A tryptophan on a loop of the target, a Vgr related protein from Sphingomonas, is the landmark of this site: the starting design, a 75-residue minibinder, hydrogen-bonds to its backbone and gathers hydrophobic side chains around it. All structures and binding effects here are computed by a model, and none is measured.

Target sequence: MRERPPATPRHRPLSPGETAMLRGVFGEGIDYGRVRIHARRWWFVFPGDRPMAPNGHAYFPGDTHVPDFAAPGVPLWRKAGFVHEGTHLFQWYGLKQWVWVRGPFQRNYDYRLEPGKPFTRYGLEQMGMIAQHYFTLANGGRIPLPYTLADYAPLLPLT

Starting binder sequence: DFDFNGNLEDPEEIREFFKSKEGKRYMRLVRRYLRRIKKIKDEEARENFLEDIEDFPPEIREEFLKAYREVFGNQ

Modelled complex:
Amino acid sequence: MRERPPATPRHRPLSPGETAMLRGVFGEGIDYGRVRIHARRWWFVFPGDRPMAPNGHAYFPGDTHVPDFAAPGVPLWRKAGFVHEGTHLFQWYGLKQWVWVRGPFQRNYDYRLEPGKPFTRYGLEQMGMIAQHYFTLANGGRIPLPYTLADYAPLLPLT
Amino acid sequence: DFDFNGNLEDPEEIREFFKSKEGKRYMRLVRRYLRRIKKIKDEEARENFLEDIEDFPPEIREEFLKAYREVFGNQ
């Protein structure tokens, strides 16, 4: 029987840069020291290659994982996707909400910004898209909606 | 489309969810998954399951542990 090589970590903590990136959006709404990043799929669900944050940790299977999402060479769309999953961490730690998908086939990602509606009153995947789009605009990117960064100012960042 | 999730700070809401039609359906899918990984002897997936439920609130974790014991026994 072949001797097992030294174990690689099953997961990793947030990097300092990743923590700063999420804190810039969600403030103290996440218990950052407790968050672990897994380079594997969550044990159950869809065909295996989609990021998830179902339990206060985040799972980036296959090519969706990056060792440090805050690294300079990581494209903005990947950083924004990481912020999307960070929204589910905020929902877990800040809102005490279990991000439970009612069946694997029902998701609402589409939203319209409504005057006076606070960030936390949007749907759970809508909140993810709002945060992702806000982060993209705040970092000089474009989004496929007619909103500007000023339109998100009432919602994000959280204080 | 729907925007429901369970309230992690309300043990009664959690228990009511697992008694509901939706909660029972979810736990059937969990048991089916566990039976699959048992059948193919996927020990890494078995270890991952136990790790992934560790930080659930006690009421949620116990429901998953119950499903685990139903499939694997007291292993």

That tryptophan is the target's Trp98, and the binder's N-terminal loop runs alongside it. The binder's second helix covers the target's Trp43, Phe44 and Trp100, while its third helix brings acidic residues to the target's Arg10 and Arg40. Each candidate is made from the best design so far, the incumbent, and compared with it.

The Gly6→Gln form of the binder is predicted to grip the target about as tightly as the starting design. Gly6, in the N-terminal loop, makes a backbone hydrogen bond with the target's Trp98, whereas glutamine only grazes that residue and Lys96. The binder's Ile14 gains contact with Trp98, which may compensate. The change is not kept.

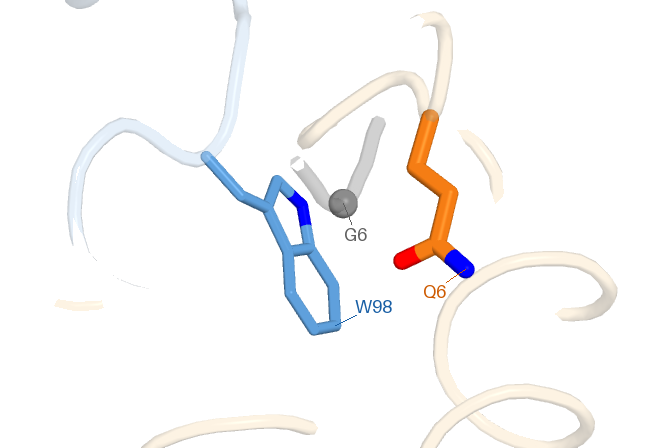
Gly6→Gln beside the target's Trp98, with the old residue in gray, the new one in orange and target residues in blue. Throughout, dashed lines are the polar contacts of just the one model drawn; some don't hold up in repeat predictions, and the text doesn't count them.

In the Leu8→Val variant, the modelled bond with the target is about as strong as in the incumbent. Leu8, in the same loop, lies against the target's Trp92, Lys96, Gln97 and Trp98. The shorter valine keeps the backbone hydrogen bond to Lys96 but no longer reaches Trp92 or Gln97. New binder contacts with the target's Trp100 may offset this, and leucine stays.

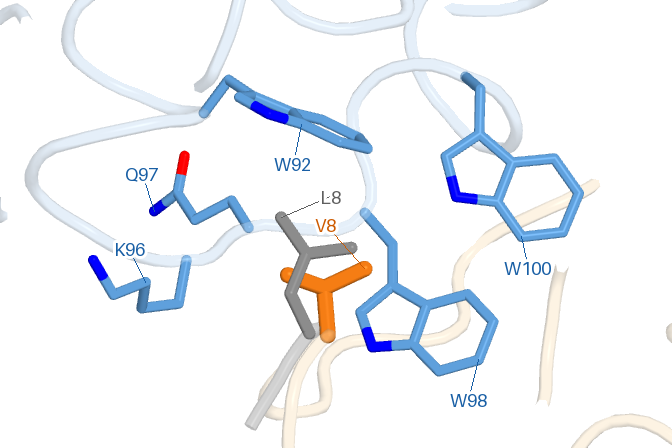
Leu8→Val with the target's Trp92, Lys96, Gln97, Trp98 and Trp100.

Versus the incumbent, the Tyr26→Trp variant is predicted to be the stronger binder. On the second helix, tyrosine rests on the target's Phe44 and Trp100, while tryptophan meets Phe46 and Trp98 instead. The larger ring system plausibly fills more of this aromatic surface, even though the binder's Phe18 loses touch with Trp98. This candidate becomes the incumbent.

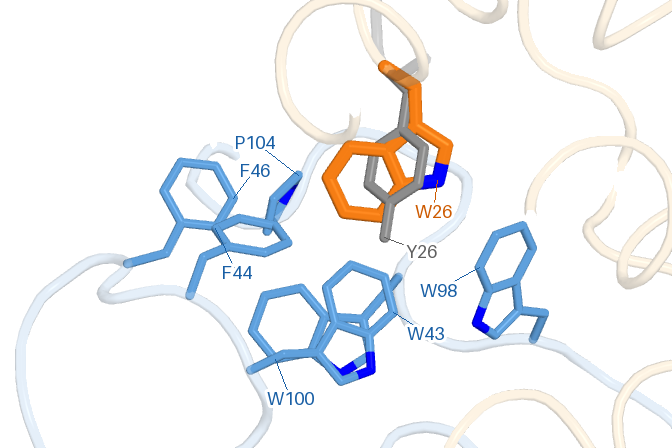
Tyr26→Trp among the target's Phe44, Phe46, Trp98 and Trp100.

The form carrying Asn5→Gln and Arg36→Trp is expected to grip the target less tightly. Loop residue Asn5 only brushes the target's Gln97 and Arg102, and glutamine finds no lasting partner. Position 36, on the second helix, has none before or after. The binder's Asp52 loses contact with the target's Trp43, but the contacts do not show which change is responsible. Both are dropped.

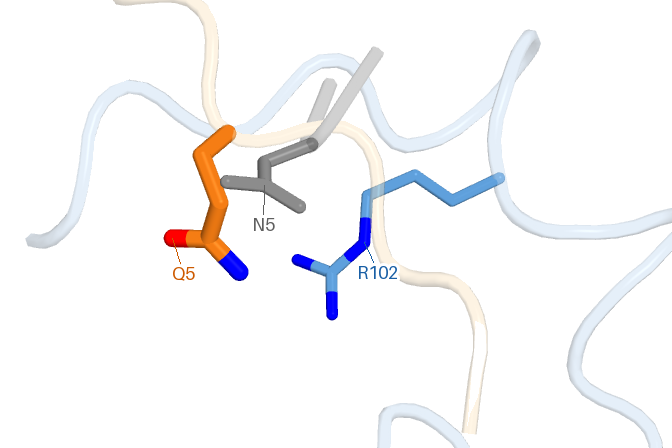
Asn5→Gln near the target's Arg102.

In the variant with Phe49→Leu and Phe64→Ile, the predicted bond is much weaker than in the incumbent. Leucine on the third helix still touches the target's Trp43, but isoleucine on the fourth loses phenylalanine's contacts with Trp43 and Trp98. The pose shifts, and the binder's Asp52 loses its backbone hydrogen bond to the target's Asn55. Removing both rings may undermine the binder's core as well as its interface, though their effects cannot be separated. Neither change is kept.

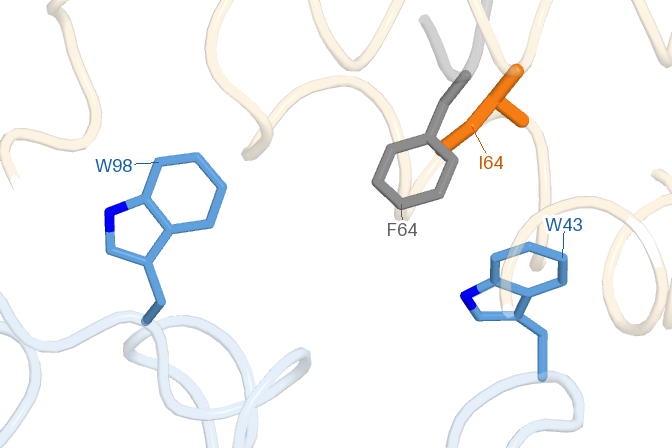
Phe64→Ile with the target's Trp43 and Trp98.

Versus the incumbent, the variant with Phe2→Glu and Arg36→Tyr is probably an equally good binder, by the model's estimate. Phe2, near the N-terminus, only skims the target's Val101 and Arg102, so glutamate gives up little by making no steady contact. Tyr36 reaches the target's Phe44, which arginine does not, but the pair brings no net gain and is set aside.

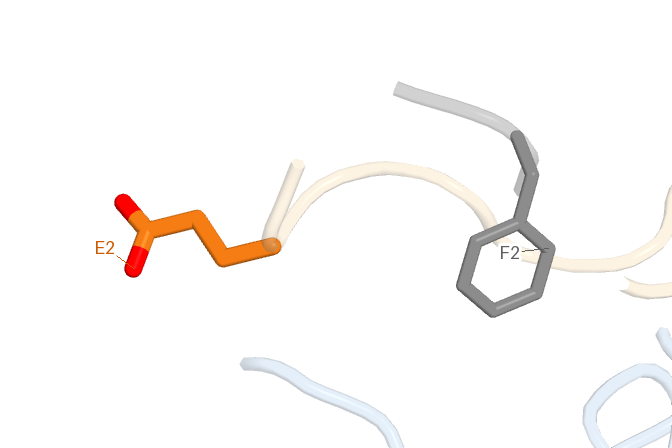
Phe2→Glu, with the old binder laid onto the new pose and no target residue close enough to draw.

The Leu8→Tyr form is predicted to hold the target less tightly. Tyrosine keeps leucine's partners and adds hydrogen bonding to the target's Trp92, while the binder's Phe56 and Phe64 come away from Trp98. A rigid, polar-tipped ring may fit here less comfortably than an aliphatic chain, but the contacts alone do not explain the decline. Leucine stays.

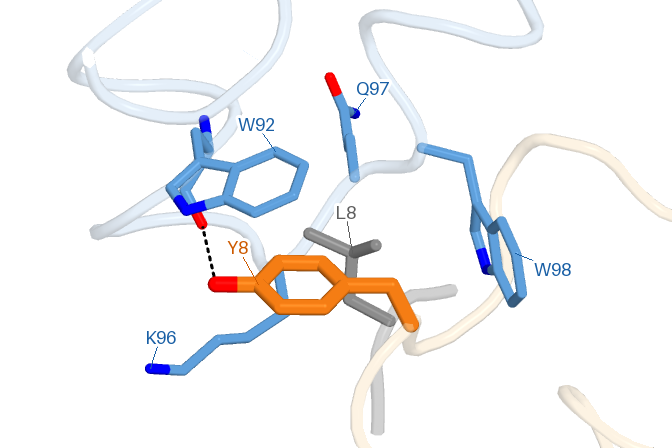
Leu8→Tyr against the target's Trp92, Lys96, Gln97 and Trp98.

In the Phe56→Tyr variant, the computed bond is about as strong as in the incumbent. Both rings, in the loop after the third helix, sit against the target's Asn55, Trp92 and Trp98. The added hydroxyl finds no hydrogen-bond partner on the target, which fits the level result. The change is not adopted.

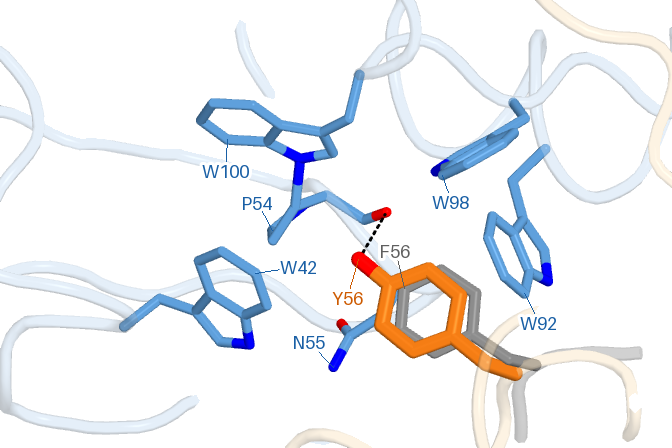
Phe56→Tyr with the target's Asn55, Trp92 and Trp98.

Versus the incumbent, the Gly6→Ser variant is predicted to be the weaker binder. Serine loses the backbone hydrogen bond to the target's Trp98 and makes only glancing contact with Lys96, Gln97 and Trp98. Glutamine loses that bond without penalty in the starting design, so the likelier cause is the shift in pose seen here, with the binder's Phe56 and Phe64 leaving Trp98. Glycine stays.

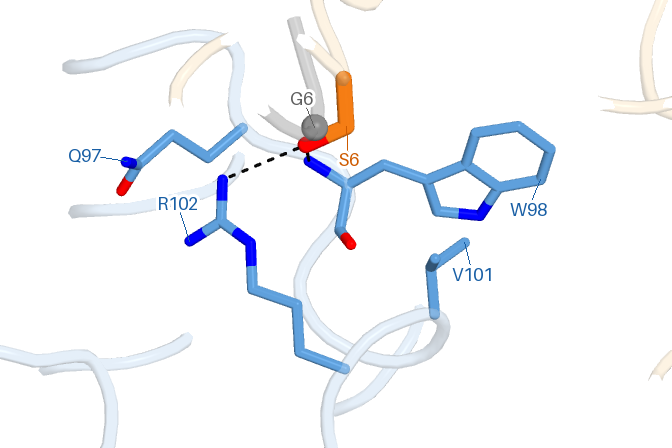
Gly6→Ser near the target's Gln97, Trp98, Val101 and Arg102.

The form carrying Glu51→Asp and Asp52→Phe is expected to grip the target far less tightly, and the model cannot place it with confidence. On the incumbent's third helix, Glu51 forms a salt bridge with the target's Arg10 and a hydrogen bond with His11. Asp52 pairs with the target's Arg40, hydrogen-bonds to Tyr59 and, through its backbone, to Asn55, and nestles against Trp42 and Trp43. Shortening one acid and replacing the other with a ring presumably disrupts this network. Both changes are rejected.

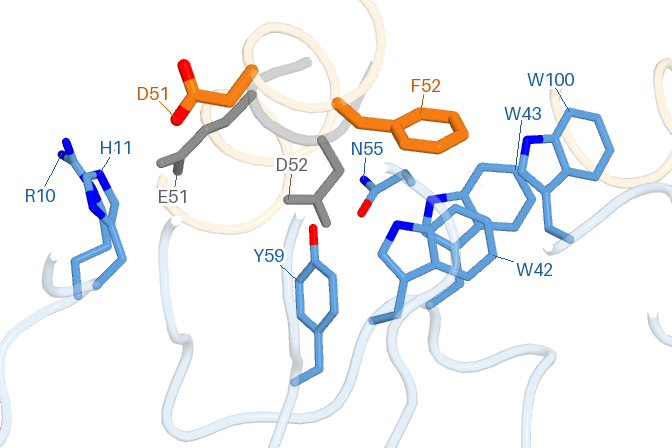
Glu51→Asp and Asp52→Phe with the target's Arg10, His11, Trp42, Trp43, Asn55 and Tyr59.

In the Val30→Glu variant, the modelled bond is much weaker than in the incumbent. Valine, on the second helix, hardly reaches the target's Trp43, while glutamate presses against Trp43 and Phe44. Burying a carboxylate among these rings is probably costly. The pose shifts, the binder's Phe56 loses the target's Trp92 and Trp98, and the change is discarded.

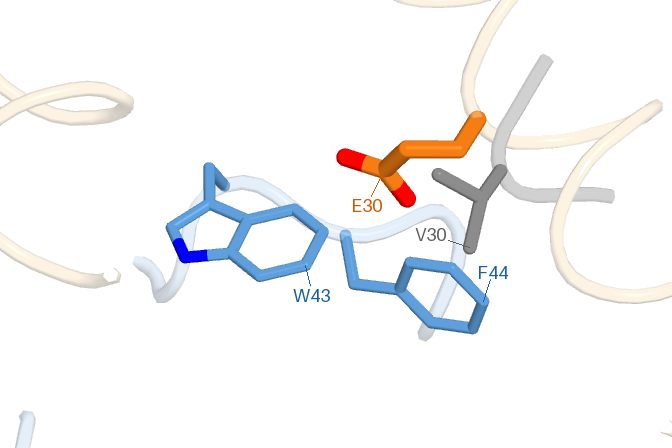
Val30→Glu beside the target's Trp43 and Phe44.

Versus the incumbent, the Asp52→Leu variant is predicted to be a far weaker binder, with no dependable pose. Leucine is branched like aspartate but can neither pair with the target's Arg40 nor accept a hydrogen bond from Tyr59. Because this change comes alone, it suggests that hydrophobic contact with the neighboring tryptophans cannot replace those polar bonds. Aspartate stays.

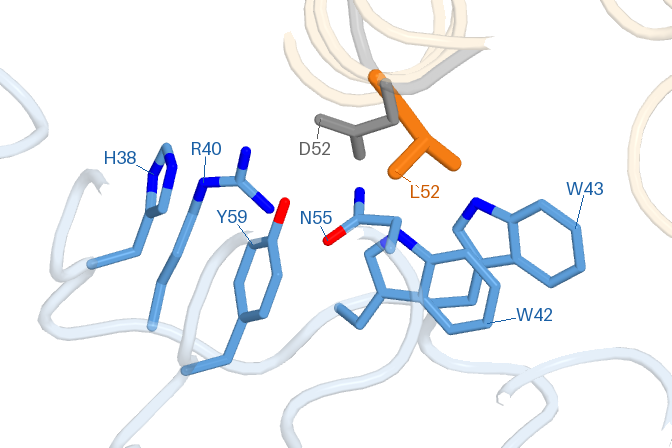
Asp52→Leu among the target's Arg40, Trp42, Trp43, Asn55 and Tyr59.

The form with Phe17→Arg and Asp52→Asn is predicted to grip the target far less tightly, again without a reliable pose. Phe17, on the first helix, leans on the target's Val101, a poor partner for a charged side chain. Asparagine keeps aspartate's shape but lacks the charge for the salt bridge with the target's Arg40. Either change could account for the loss, and neither is kept.

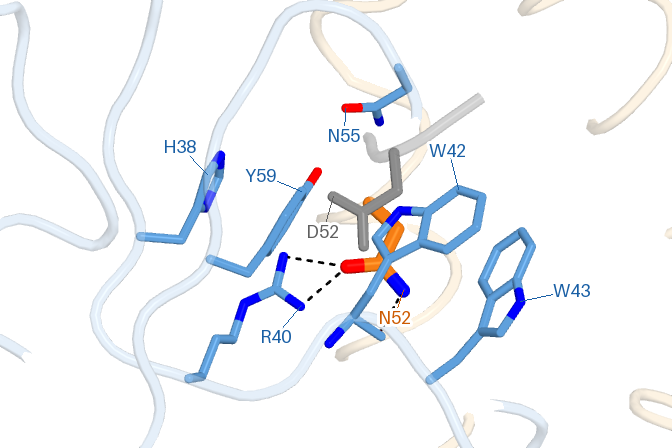
Asp52→Asn among the target's Arg40, Trp42, Trp43, Asn55 and Tyr59.

In the Phe56→Val variant, the computed bond roughly matches the incumbent's. Valine retains the target's Trp92 but gives up Asn55 and Trp98, while the binder's Phe17 and Phe18 pick up contact with Trp98. Together with the tyrosine result, this suggests a tolerant position whose neighbors can make up for a smaller side chain. Phenylalanine stays.

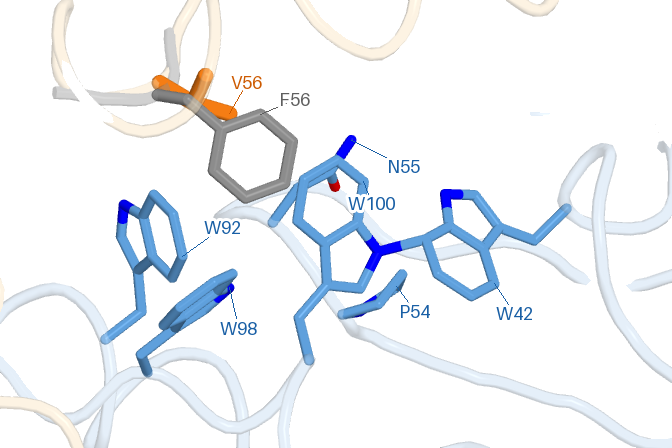
Phe56→Val with the target's Asn55, Trp92, Trp98 and Trp100.

Versus the incumbent, the Glu51→Arg variant is expected to be a much weaker binder. The salt bridge to the target's Arg10 and the hydrogen bond to His11 give way to a positive charge close to Arg10 and Arg40. The binder's Asn48 also loses its hydrogen bond to Arg10. Repulsion is the natural explanation, and the change is rejected.

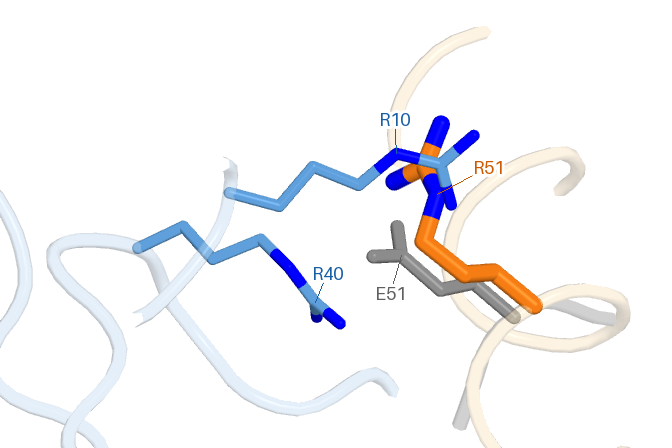
Glu51→Arg near the target's Arg10 and Arg40, with the old binder laid onto the new pose.

The Leu8→Met form is predicted to grip the target far more tightly. Methionine keeps leucine's contacts with the target's Trp92, Lys96, Gln97 and Trp98, so the visible gains lie elsewhere in the loop. The binder's Phe2 settles on Trp98, Phe4 makes a backbone hydrogen bond with it, and Glu9 forms a salt bridge with Lys96. That salt bridge, and the departure of the binder's Phe56 and Phe64 from Trp98, also accompany tyrosine at this position, so neither explains the difference. A flexible, unbranched chain may let the loop seat better than valine, leucine or tyrosine allows. This candidate becomes the incumbent.

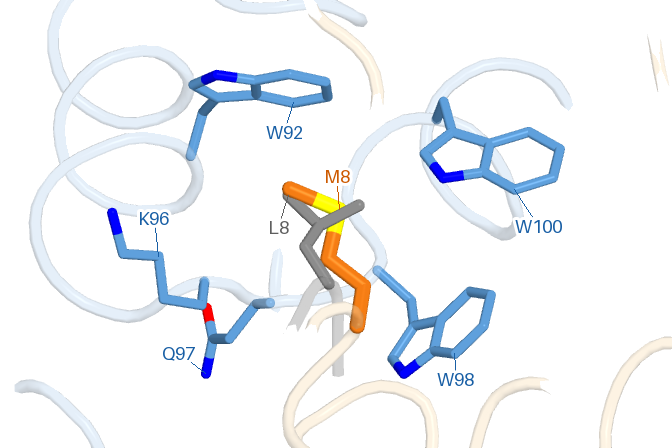
Leu8→Met with the target's Trp92, Lys96, Gln97, Trp98 and Trp100.

In the variant with Phe4→Pro and Val30→Leu, the modelled bond is stronger than in the incumbent. Proline gives up phenylalanine's contacts with the target's Val101 and Arg102 but keeps the backbone hydrogen bond to Trp98. The binder's Phe2 takes over at Val101, and its Asn5 hydrogen-bonds to the backbone of the target's Tyr122. Leu30, like valine, lies on the target's Trp43. Proline may stiffen the loop and leucine may fit more snugly, but neither can be credited alone. Both are carried forward.

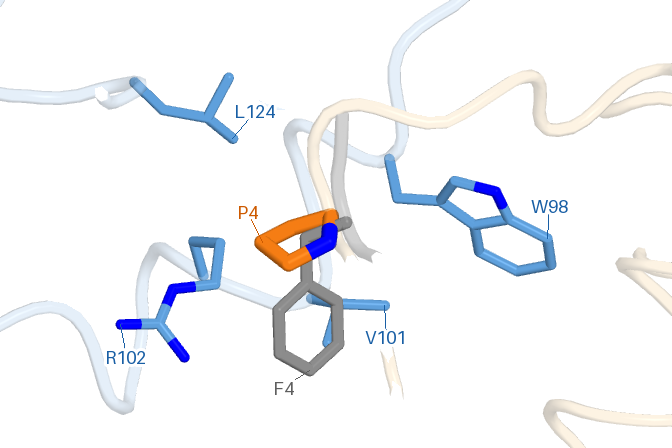
Phe4→Pro near the target's Trp98, Val101, Arg102 and Leu124.

Versus the incumbent, the variant with Pro4→Val and Asp52→Glu is predicted to be a far weaker binder, and its pose is uncertain. Valine removes proline's constraint where the loop bonds to the target's Trp98. Glutamate keeps the charge but may be too long for aspartate's place among the target's Arg40, Trp43 and Tyr59. The other results at position 52 point toward glutamate as the cause without proving it. Both changes are dropped.

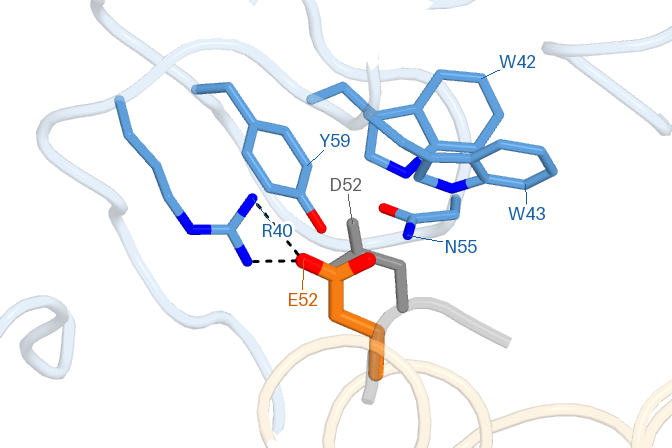
Asp52→Glu among the target's Arg40, Trp42, Trp43, Asn55 and Tyr59.

The form carrying Phe2→Glu and Gly6→Ile is expected to hold the target less tightly. Phe2 now rests on the target's Trp98 and Val101, so glutamate, which makes no lasting contact, has more to lose than before. Where glycine only grazes the target, isoleucine touches Trp98 and Trp100 and bonds to the Trp98 backbone. However, the binder's Pro4 and Glu13 lose their hydrogen bonds to Trp98, and Asn5 loses its bond to the target's Tyr122. The pair appears to rearrange the loop unfavorably and is not kept.

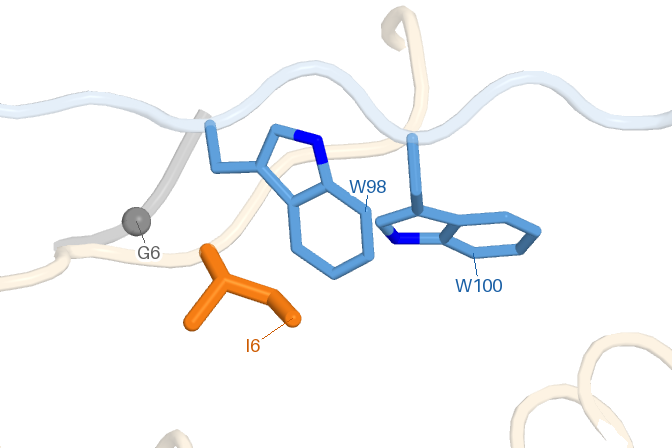
Gly6→Ile beside the target's Trp98 and Trp100, with the old binder laid onto the new pose.

The best design overall carries Phe4→Pro, Leu8→Met, Tyr26→Trp and Val30→Leu. It is predicted to bind far more strongly than the starting design, and its modelled interface is confident.

Final binder sequence: DFDPNGNMEDPEEIREFFKSKEGKRWMRLLRRYLRRIKKIKDEEARENFLEDIEDFPPEIREEFLKAYREVFGNQ

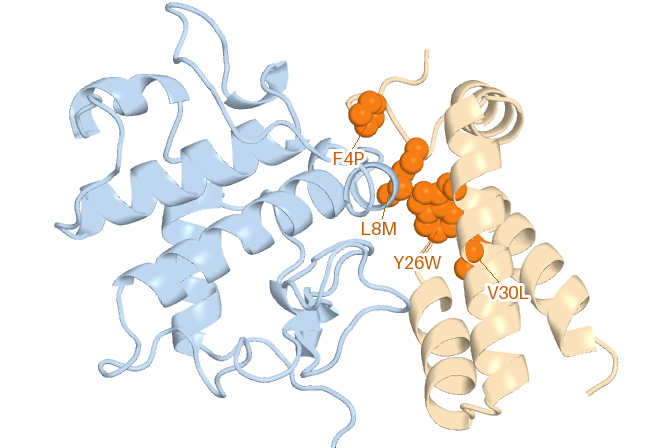
The whole final complex, with the target in pale blue, the binder in pale orange and the side chains that differ from the start as orange spheres.

The predictions favor a binder that holds a small polar anchor within a broad hydrophobic face. The anchor is the binder's Asp52, a short acid meeting the target's Arg40 and Tyr59; every candidate that replaces it loses a reliable pose, though only leucine is tested alone. Beside it, the binder's Glu51 supplies a negative charge for the target's Arg10.

Along the target's stretch from Trp92 to Trp98, the predictions favor methionine at binder position 8 and a loop that bonds to the target's backbone, here with Phe2, Pro4 and Gly6. Over the target's aromatic patch, they favor tryptophan at binder position 26, which in the final model touches Trp42, Trp43 and Trp100, and a nonpolar residue such as leucine at position 30. The binder's Phe49 and Phe64 are best left in place, while position 56 accepts phenylalanine, tyrosine or valine.

The changes to avoid, on these predictions, are a positive charge at binder position 51, an acid at 30, tyrosine at 8, serine at 6 and any replacement of Asp52. Added contacts are no guarantee of stronger predicted binding, so each change is best judged by how well its chemistry suits the target and what it does to the rest of the interface.